The target was a bacterial glutaredoxin.

Target sequence (residues written without a prefix): MTVKVYSTPTCPWCDRVKKYLGELGVEFEEVDVSADRAAAMEMVRKTHQMGVPVVEIGDRFIVGYNPEAIEEALRAESLL

Starting antibody Fv (heavy chain H: and light chain L:, each numbered sequentially): VH: EVQLVQSGAEVKKPGASVKVSCKASGYTFTGYGMHWVRQAPGQGLEWIGGIILLLDEPIYRRKFQGRVTMTADTSTSTVYMELSSLRSEDTAVYYCAREYAGSLSYWGQGTLVTVSS VL: DVQVTQSPSSLSASVGDRVTITCRSSQSPDDSDDEIRISWYLHKPGKAPQLLIYEISKRASGVPDRFSGSGSGTDFTLTISSLQPEDFATYYCMQAYDFLYTFGQGTKVEIK

Structure prediction before any mutation:
């Protein structure tokens, strides 16, 4: 089971999300939506989220830099 | 303080085109979708289309395919909607609205477009 | 194309009344990875629409708790538990599904 971060190379808030997950010691897969159009469209279809960052934890998708929601989702999946 | 500020009212003749702008501020422009919705006099709200700004990908209601073009300029945080081959039934207030979670959370002030002979 | 039908199309009510508005989608269930999302809007003449409810039942920021949303499948409801003077307006539901967005026809709530 992995945590996924949907991002682009030029997204400062994506960098903050990744840094935050690193500080928590949580491993994650990066999905570059600018290089993978299919992943981008699938993210939008599943979440109705039109931009990045999006953090996928289990069946939850967290839009933007939202530490409280990220921690809640991580605890629900026993990753914290 | 999310703000969406639209261009001013337009008066056009049948057969012309109109281009309405929507300037966004107070949030990360490419992080959300932007949609256009109109309301003709005495009518309900009608979705025209939207643009996935991250991908520069417009999606239009079938009724408007071929007459509408939605574009964005990220350097000015502005979205445009151009509607061509105008008819009298295109007279309406046109709104831009920012999407969040399948809903339209912030709206522009509206732009009245009047199409008359 | 998907039809989204609101009922009633209009109603008359008094301050303090409980008001219920329904929204029905003609969207057939299918194998797509999407689910129907419903949001509700309040619209007064001369103003932009205001989001009340998103994702079927979540209140938008600043929306009073007298507004609630519910539903599943293709049938959805907006409830105003005790109508206030500022609530006389036209209400719209909107379906979001598979990149397409469809408004209902609207429900006008008028003062009795």
């Amino acid at each position: 089971m992995t945590v996924k971060v949907y991002s682009t190379p030029t997204c400062p808030w994506c960098d903050r999300v990744k840094k935050y997950l690193g500080e928590l010691g949580v491993e994650f897969e990066e999905v570059d939506v600018s290089a993978d159009r299919a992943a981008a469209m699938e993210m939008v279809r599943k979440t109705h989220q039109m931009g990045v960052p999006v953090v996928e934890i289990g069946d939850r998708f967290i839009v933007g830099y939202n530490p409280e929601a990220i921690e809640e989702a991580l605890r629900a999946e026993s990753l914290l | 303080e999310v703000q969406l500020v639209q261009s001013g009212a337009e008066v056009k003749k049948p057969g012309a085109s109109v281009k309405v702008s929507c300037k966004a501020s107070g949030y990360t422009f490419t992080g959300y979708g932007m949609h256009w919705v109109r309301q003709a006099p005495g009518q309900g709200l009608e979705w025209i289309g939207g643009i996935i700004l991250l991908l520069d990908e417009p999606i239009y209601r079938r009724k408007f395919q071929g007459r509408v073009t939605m574009t964005a300029d990220t350097s000015t945080s502005t979205v445009y909607m151009e509607l061509s081959s105008l008819r009298s039934e295109d007279t309406a207030v046109y709104y831009c609205a920012r999407e969040y979670a399948g809903s339209l959370s912030y709206w522009g002030q509206g732009t009245l477009v009047t199409v008359s002979s | 194309d998907v039809q989204v039908t609101q009922s009633p199309s209009s109603l008359s009510a008094s301050v303090g009344d409980r008001v219920t508005i329904t929204c029905r989608s003609s969207q057939s269930p299918d194998d797509s990875d999407d689910e129907i999302r419903i949001s509700w809007y309040l619209h007064k003449p001369g103003k932009a629409p205001q989001l009340l409810i998103y994702e079927i039942s979540k209140r938008a920021s600043g929306v009073p708790d007298r507004f609630s949303g519910s539903g599943s499948g293709t049938d959805f409801t907006l409830t105003i538990s005790s109508l206030q003077p500022e609530d006389f307006a036209t209400y719209y539901c909107m379906q979001a599904y598979d990149f397409l967005y469809t408004f209902g026809q609207g429900t006008k709530v008028e003062i009795k």

Every structure and outcome here is a prediction model's plausible estimate, and none was measured.

Step 1 combined H:L54I with H:A101P. In the starting design, H:L54 of CDR-H2 lay against target G51 and V52, while H:A101 of CDR-H3 only grazed T47, H48 and Q49. The variant scored level with this parent and was not kept. The model could not place it reliably, so its contacts were unknown.

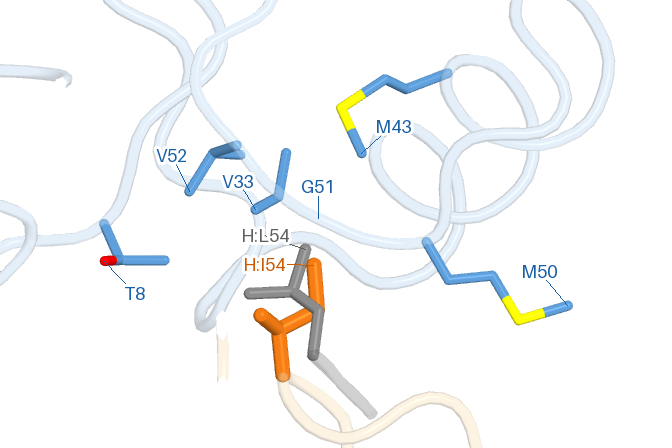
H:L54I near target V33, G51 and V52, with the old side chain gray, the new one orange and target residues blue. The close-ups each come from a single predicted structure, whose polar contacts are dashed; the text counts only contacts that most of the models share.

Step 2 paired H:L55K with L:R37Q. H:L55 had rested on target A40 and M41, and L:R37 had hydrogen-bonded to H48 and the K46 backbone. By the model, the variant was less likely to bind than the parent. No dependable pose emerged. Lysine may have suited the nonpolar patch poorly, or the shorter glutamine may have fallen short of arginine's partners.

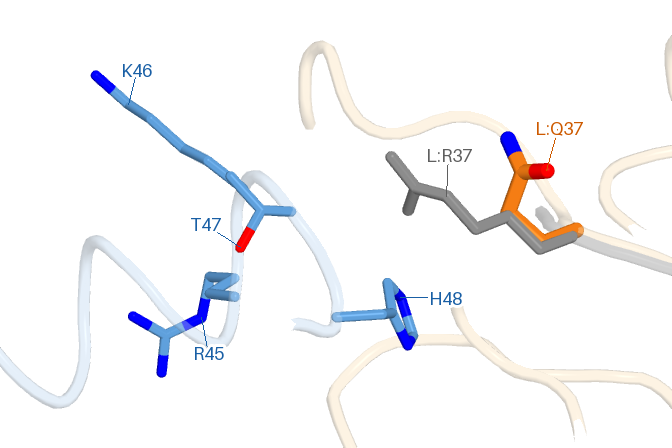
L:R37Q laid onto the parent's pose, beside target K46, T47 and H48.

Step 3 made the single substitution L:D98N, at a CDR-L3 aspartate that formed a salt bridge with target R45. It scored about the same as the parent, which stayed. Asparagine held R45 through a hydrogen bond, and L:D33 gained a salt bridge with K46, so the charge at L:98 seemed dispensable.

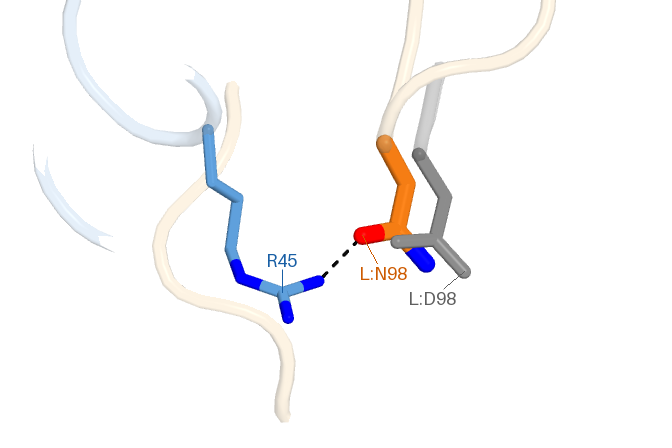
L:D98N beside target R45.

Step 4 joined H:L54I, at the leucine on target G51 and V52, to L:F99L, at a ring lying across M41, V44 and R45. Binding was about as likely as before, by the model, and neither substitution was kept. H:I54 now met V33, and the smaller L:L99 reached only V44. New hydrogen bonds from the CDR-H3 backbone to H48 and Q49 may have offset the reduced packing.

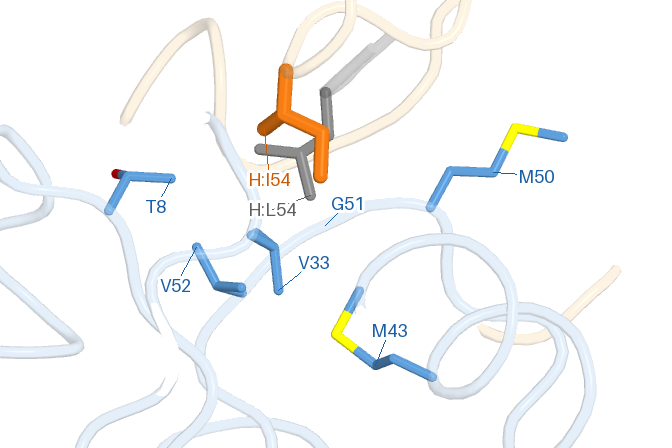
H:L54I among target T8, V33, G51 and V52.

Step 5 introduced H:H35W and H:L54E. The histidine had brushed target M50, and the leucine had covered G51 and V52. This variant scored below the parent. Its pose was uncertain, but a bulky tryptophan could have crowded M50, and a carboxylate would be costly to bury against nonpolar residues.

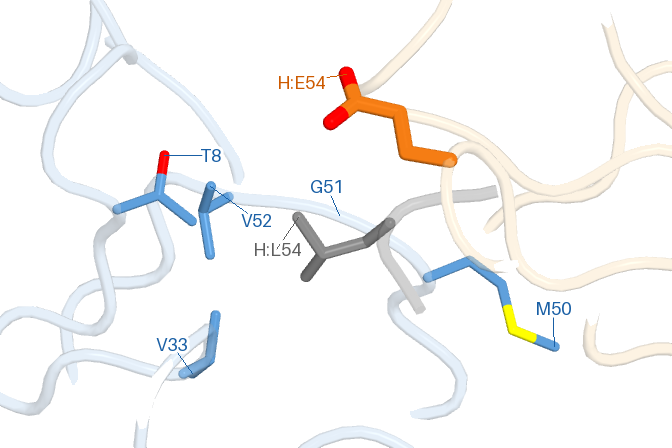
H:L54E laid onto the parent's pose, near target V33, G51 and V52.

Step 6 tested H:G31A with H:Y100P. H:G31 of CDR-H1 had shared a backbone hydrogen bond with target G51, and H:Y100 had leaned on V63. The model rated the pair less likely to bind and settled on no clear arrangement. Proline removed an aromatic ring and may have distorted CDR-H3, though the alanine could also have contributed.

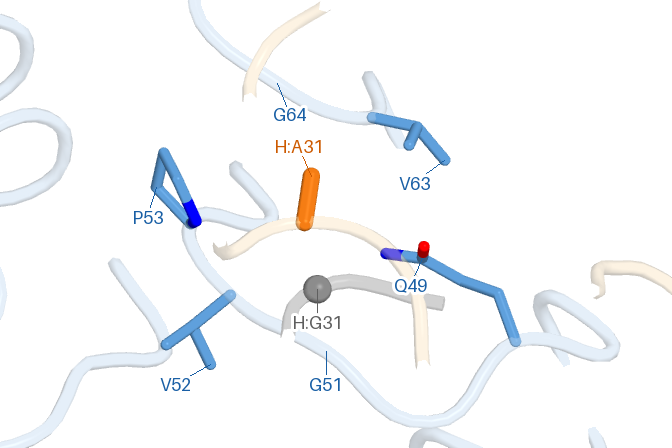
H:G31A near target G51, V52 and P53.

Step 7 brought together H:G33M and H:I52L. H:G33 had made slight contact with target M50, and H:I52 had sat against both M41 and M50. The result scored below the parent. With no trustworthy pose, crowding around M50 from the added bulk or altered branching was only a possible explanation.

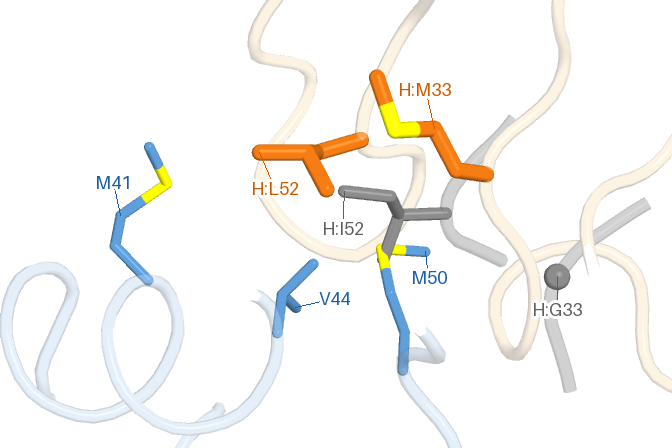
H:I52L and H:G33M with target M41, V44 and M50.

Step 8 reversed a charge in CDR-L1 with L:D34R. The aspartate had touched target R45 and hydrogen-bonded to H48. The variant scored on a par with the parent and was set aside. Arginine lay against the like-charged R45, and both it and L:R37 lacked the earlier bonds to H48. New bonds from L:Y101 to H48 and from L:R37 to the T47 backbone perhaps compensated.

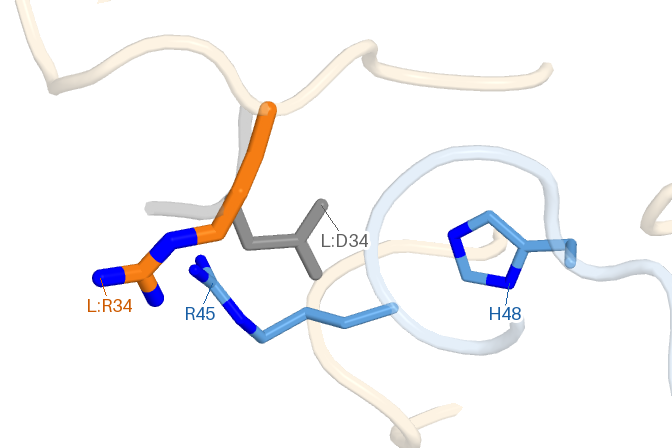
L:D34R beside target R45 and H48.

Step 9 was H:A101Y, enlarging a residue at the fringe of target T47, H48 and Q49. By the model, it was neither more nor less likely to bind, and the parent remained. Tyrosine merely skimmed T47, H48 and V63, which suggested that the ring found no pocket to fill.

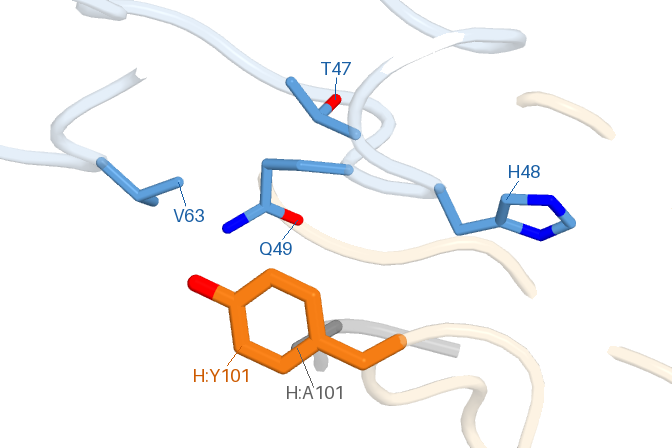
H:A101Y near target T47, H48, Q49 and V63.

Step 10 combined H:G31M with H:I52L, changing the glycine bonded to the target G51 backbone and the isoleucine against M41 and M50. The pair scored below the parent. No reliable pose was available to explain it. H:I52L had now appeared in two losing variants, though never alone.

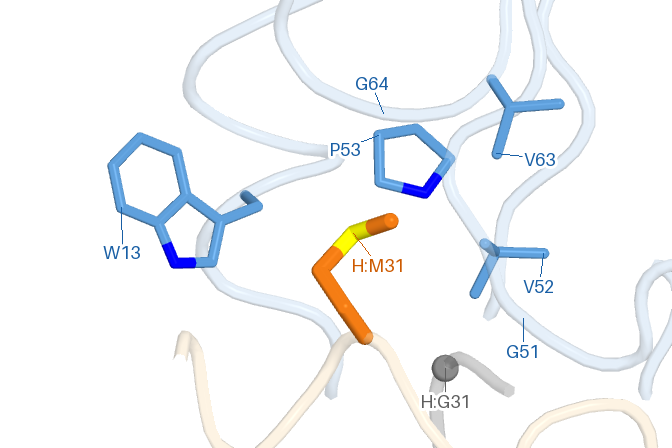
H:G31M near target W13, G51, V52 and P53.

Step 11 paired H:G31N with L:D33S. The glycine had offered only its backbone bond to target G51, and the aspartate had sat near the similarly negative E42. The variant scored far above the parent and replaced it. In a shifted pose, H:N31 hydrogen-bonded to T8 and the T10 backbone, rested on V52 and made a backbone-to-backbone bond with it. H:T28 and H:L55 gained bonds to T10 and target R37 respectively, while L:R37 lost its bonds to K46 and H48. The short amide, able to donate and accept hydrogen bonds, seemed well matched to the threonine-bearing loop. L:S33 made no lasting contact, although removing a repulsion may also have helped.

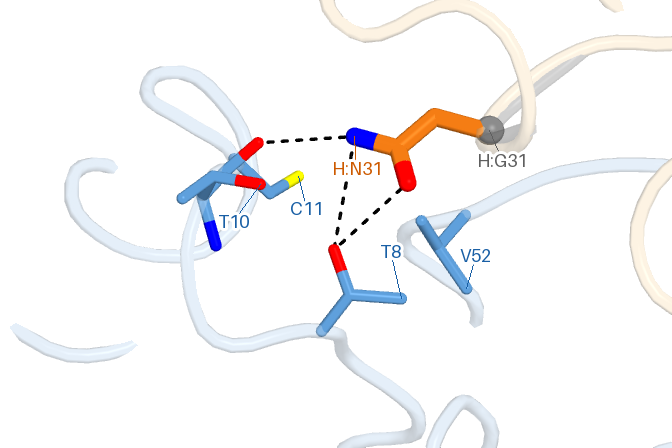
H:G31N with target T8, T10, C11 and V52, the old binder laid onto the new pose.

Step 12 shortened two side chains with H:I52V and H:E99S. In the new parent, H:I52 lay against target V44 and M50, and H:E99 lightly touched Q49 and M50. Binding became far less likely, by the model. Valine kept M50 but lost V44, and serine only grazed M50. The CDR-H1 bonds to T8 and T10 also disappeared, so the side chains around M50 may have helped hold that loop in register.

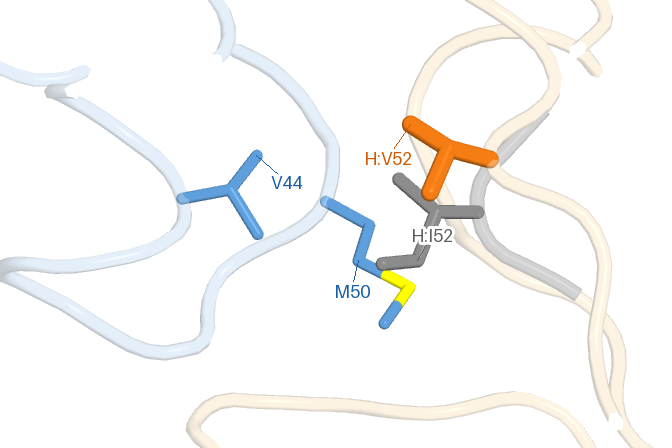
H:I52V beside target V44 and M50.

Step 13 made H:N31S alone, replacing the asparagine bonded to target T8, T10 and V52. It scored far below the parent. The pose moved, and serine was left with a backbone bond to G51, as glycine had been. Because L:S33 was still present, this pointed to the asparagine as central to the gain in step 11. Serine was probably too short to bridge T8 and T10.

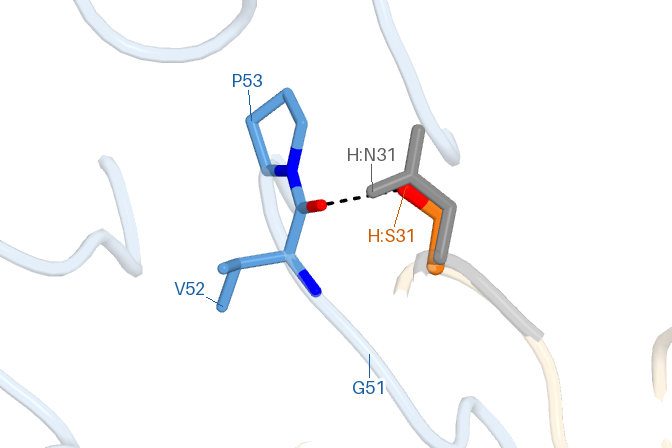
H:N31S with target G51, V52 and P53, the old binder laid onto the new pose.

Step 14 tested H:L55R. The leucine had lain along the target helix at R37, A40, M41 and V44, with a backbone hydrogen bond to R37. The model judged the variant more likely to bind, and it became the parent. Arginine contacted target S34, R37 and A40 and bonded to the S34 backbone, while H:I52 and H:E57 took up M41 and H:N31 reached C11. Its long aliphatic stem likely preserved some packing while its tip added a polar anchor.

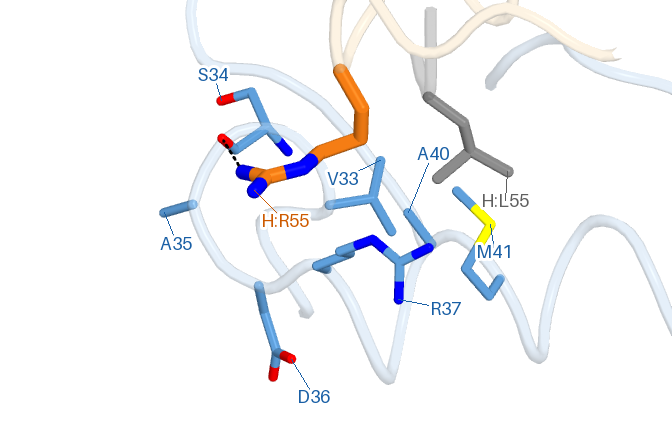
H:L55R among target S34, R37, A40 and M41.

Step 15 combined H:L54E with H:R55M. H:L54 had been touching target V33 and V52, and H:R55 had held S34, R37 and A40. The pair scored far below the parent. Glutamate met only S34, and methionine touched V33, S34 and R37 without the hydrogen bond. A charge beside two valines was a plausible cause, consistent with step 5, but neither step isolated it.

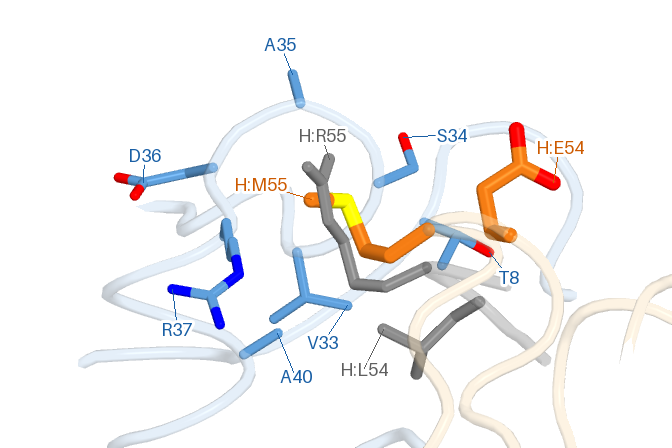
H:R55M and H:L54E near target V33, S34, R37 and A40.

Step 16 made H:L54I and H:R55I, again replacing the leucine on target V33 and V52 and the arginine bonded to S34. This variant scored above the parent and was carried forward. H:I54 nestled among T8, V33, S34, G51 and V52, and H:I55 lay on the helix at R37, A40 and M41. Closer nonpolar packing apparently outweighed the lost hydrogen bond. Variants with H:L54I had been neutral in steps 1 and 4, so any benefit from it may have depended on its neighbor or on the shifted pose.

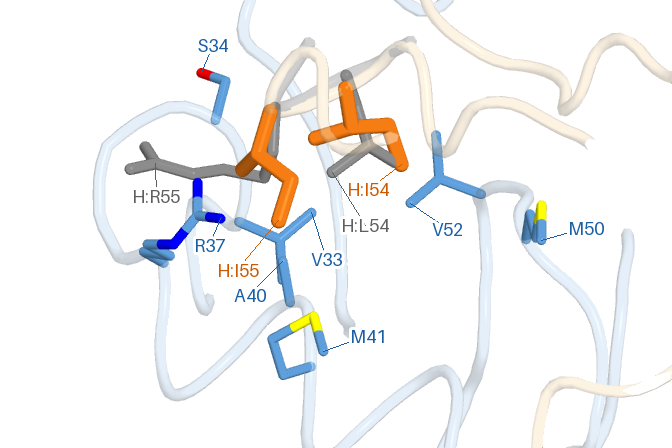
H:L54I and H:R55I among target V33, S34, R37, A40, M41 and V52.

Step 17 paired L:R37F with L:Y101F. The arginine had bonded to the target T47 backbone and lain along H48 and Q49, and the tyrosine had pressed on M50. By the model, the variant was far less likely to bind than the parent. L:F37 retained only H48, and L:F101 scarcely reached H48 and M50. Both substitutions removed hydrogen-bonding groups and loosened packing at this loop, and either could have caused the drop.

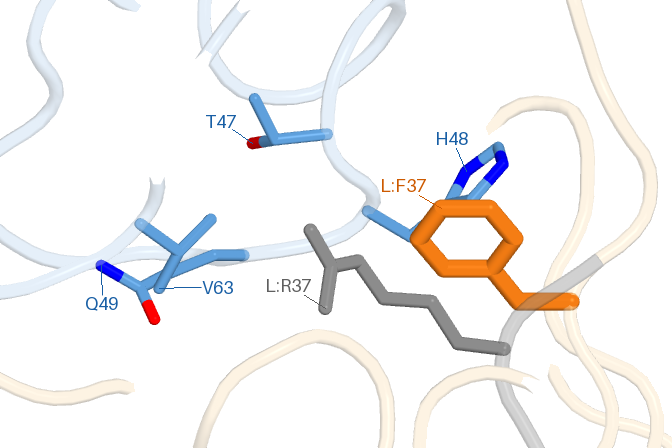
L:R37F beside target T47, H48, Q49 and V63.

The best design overall came from step 16. It carried H:G31N, H:L54I, H:L55I and L:D33S, scored far above the start and had a confidently predicted interface.

Final sequence: VH: EVQLVQSGAEVKKPGASVKVSCKASGYTFTNYGMHWVRQAPGQGLEWIGGIILIIDEPIYRRKFQGRVTMTADTSTSTVYMELSSLRSEDTAVYYCAREYAGSLSYWGQGTLVTVSS VL: DVQVTQSPSSLSASVGDRVTITCRSSQSPDDSSDEIRISWYLHKPGKAPQLLIYEISKRASGVPDRFSGSGSGTDFTLTISSLQPEDFATYYCMQAYDFLYTFGQGTKVEIK

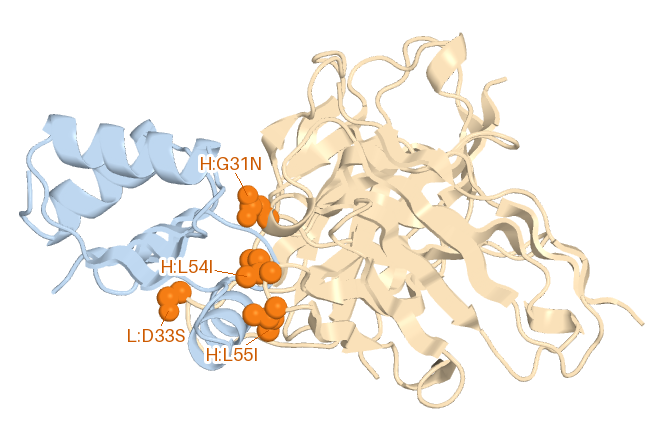
The whole final complex, with the target pale blue, the binder pale orange and side chains that differ from the start as orange spheres.

The predictions favored a binder with polar anchors on either side of a nonpolar center. The best-supported anchor was asparagine at H:31, bonded to target T8, T10 and V52, where serine was no substitute. In the center, the favored pair was isoleucine at H:54, between V33 and V52, and isoleucine at H:55, on the helix from R37 to M41, where arginine had also outscored leucine. H:I52, H:H35, H:E99 and L:Y101 surrounded M50, L:F99 covered M41, V44 and R45, and H:E57 formed a salt bridge with target R37. The other anchor was the target loop around H48, held by hydrogen bonds from L:R37, L:D34 and the L:D98 backbone, although charge changes at the last two were tolerated in the starting design.

The predictions argued against glutamate at H:54, against reshaping H:I52 or the other side chains around M50, against replacing L:R37, and against proline at H:100. Each of these cautions came from paired substitutions, and so was less certain than the preference for asparagine at H:31.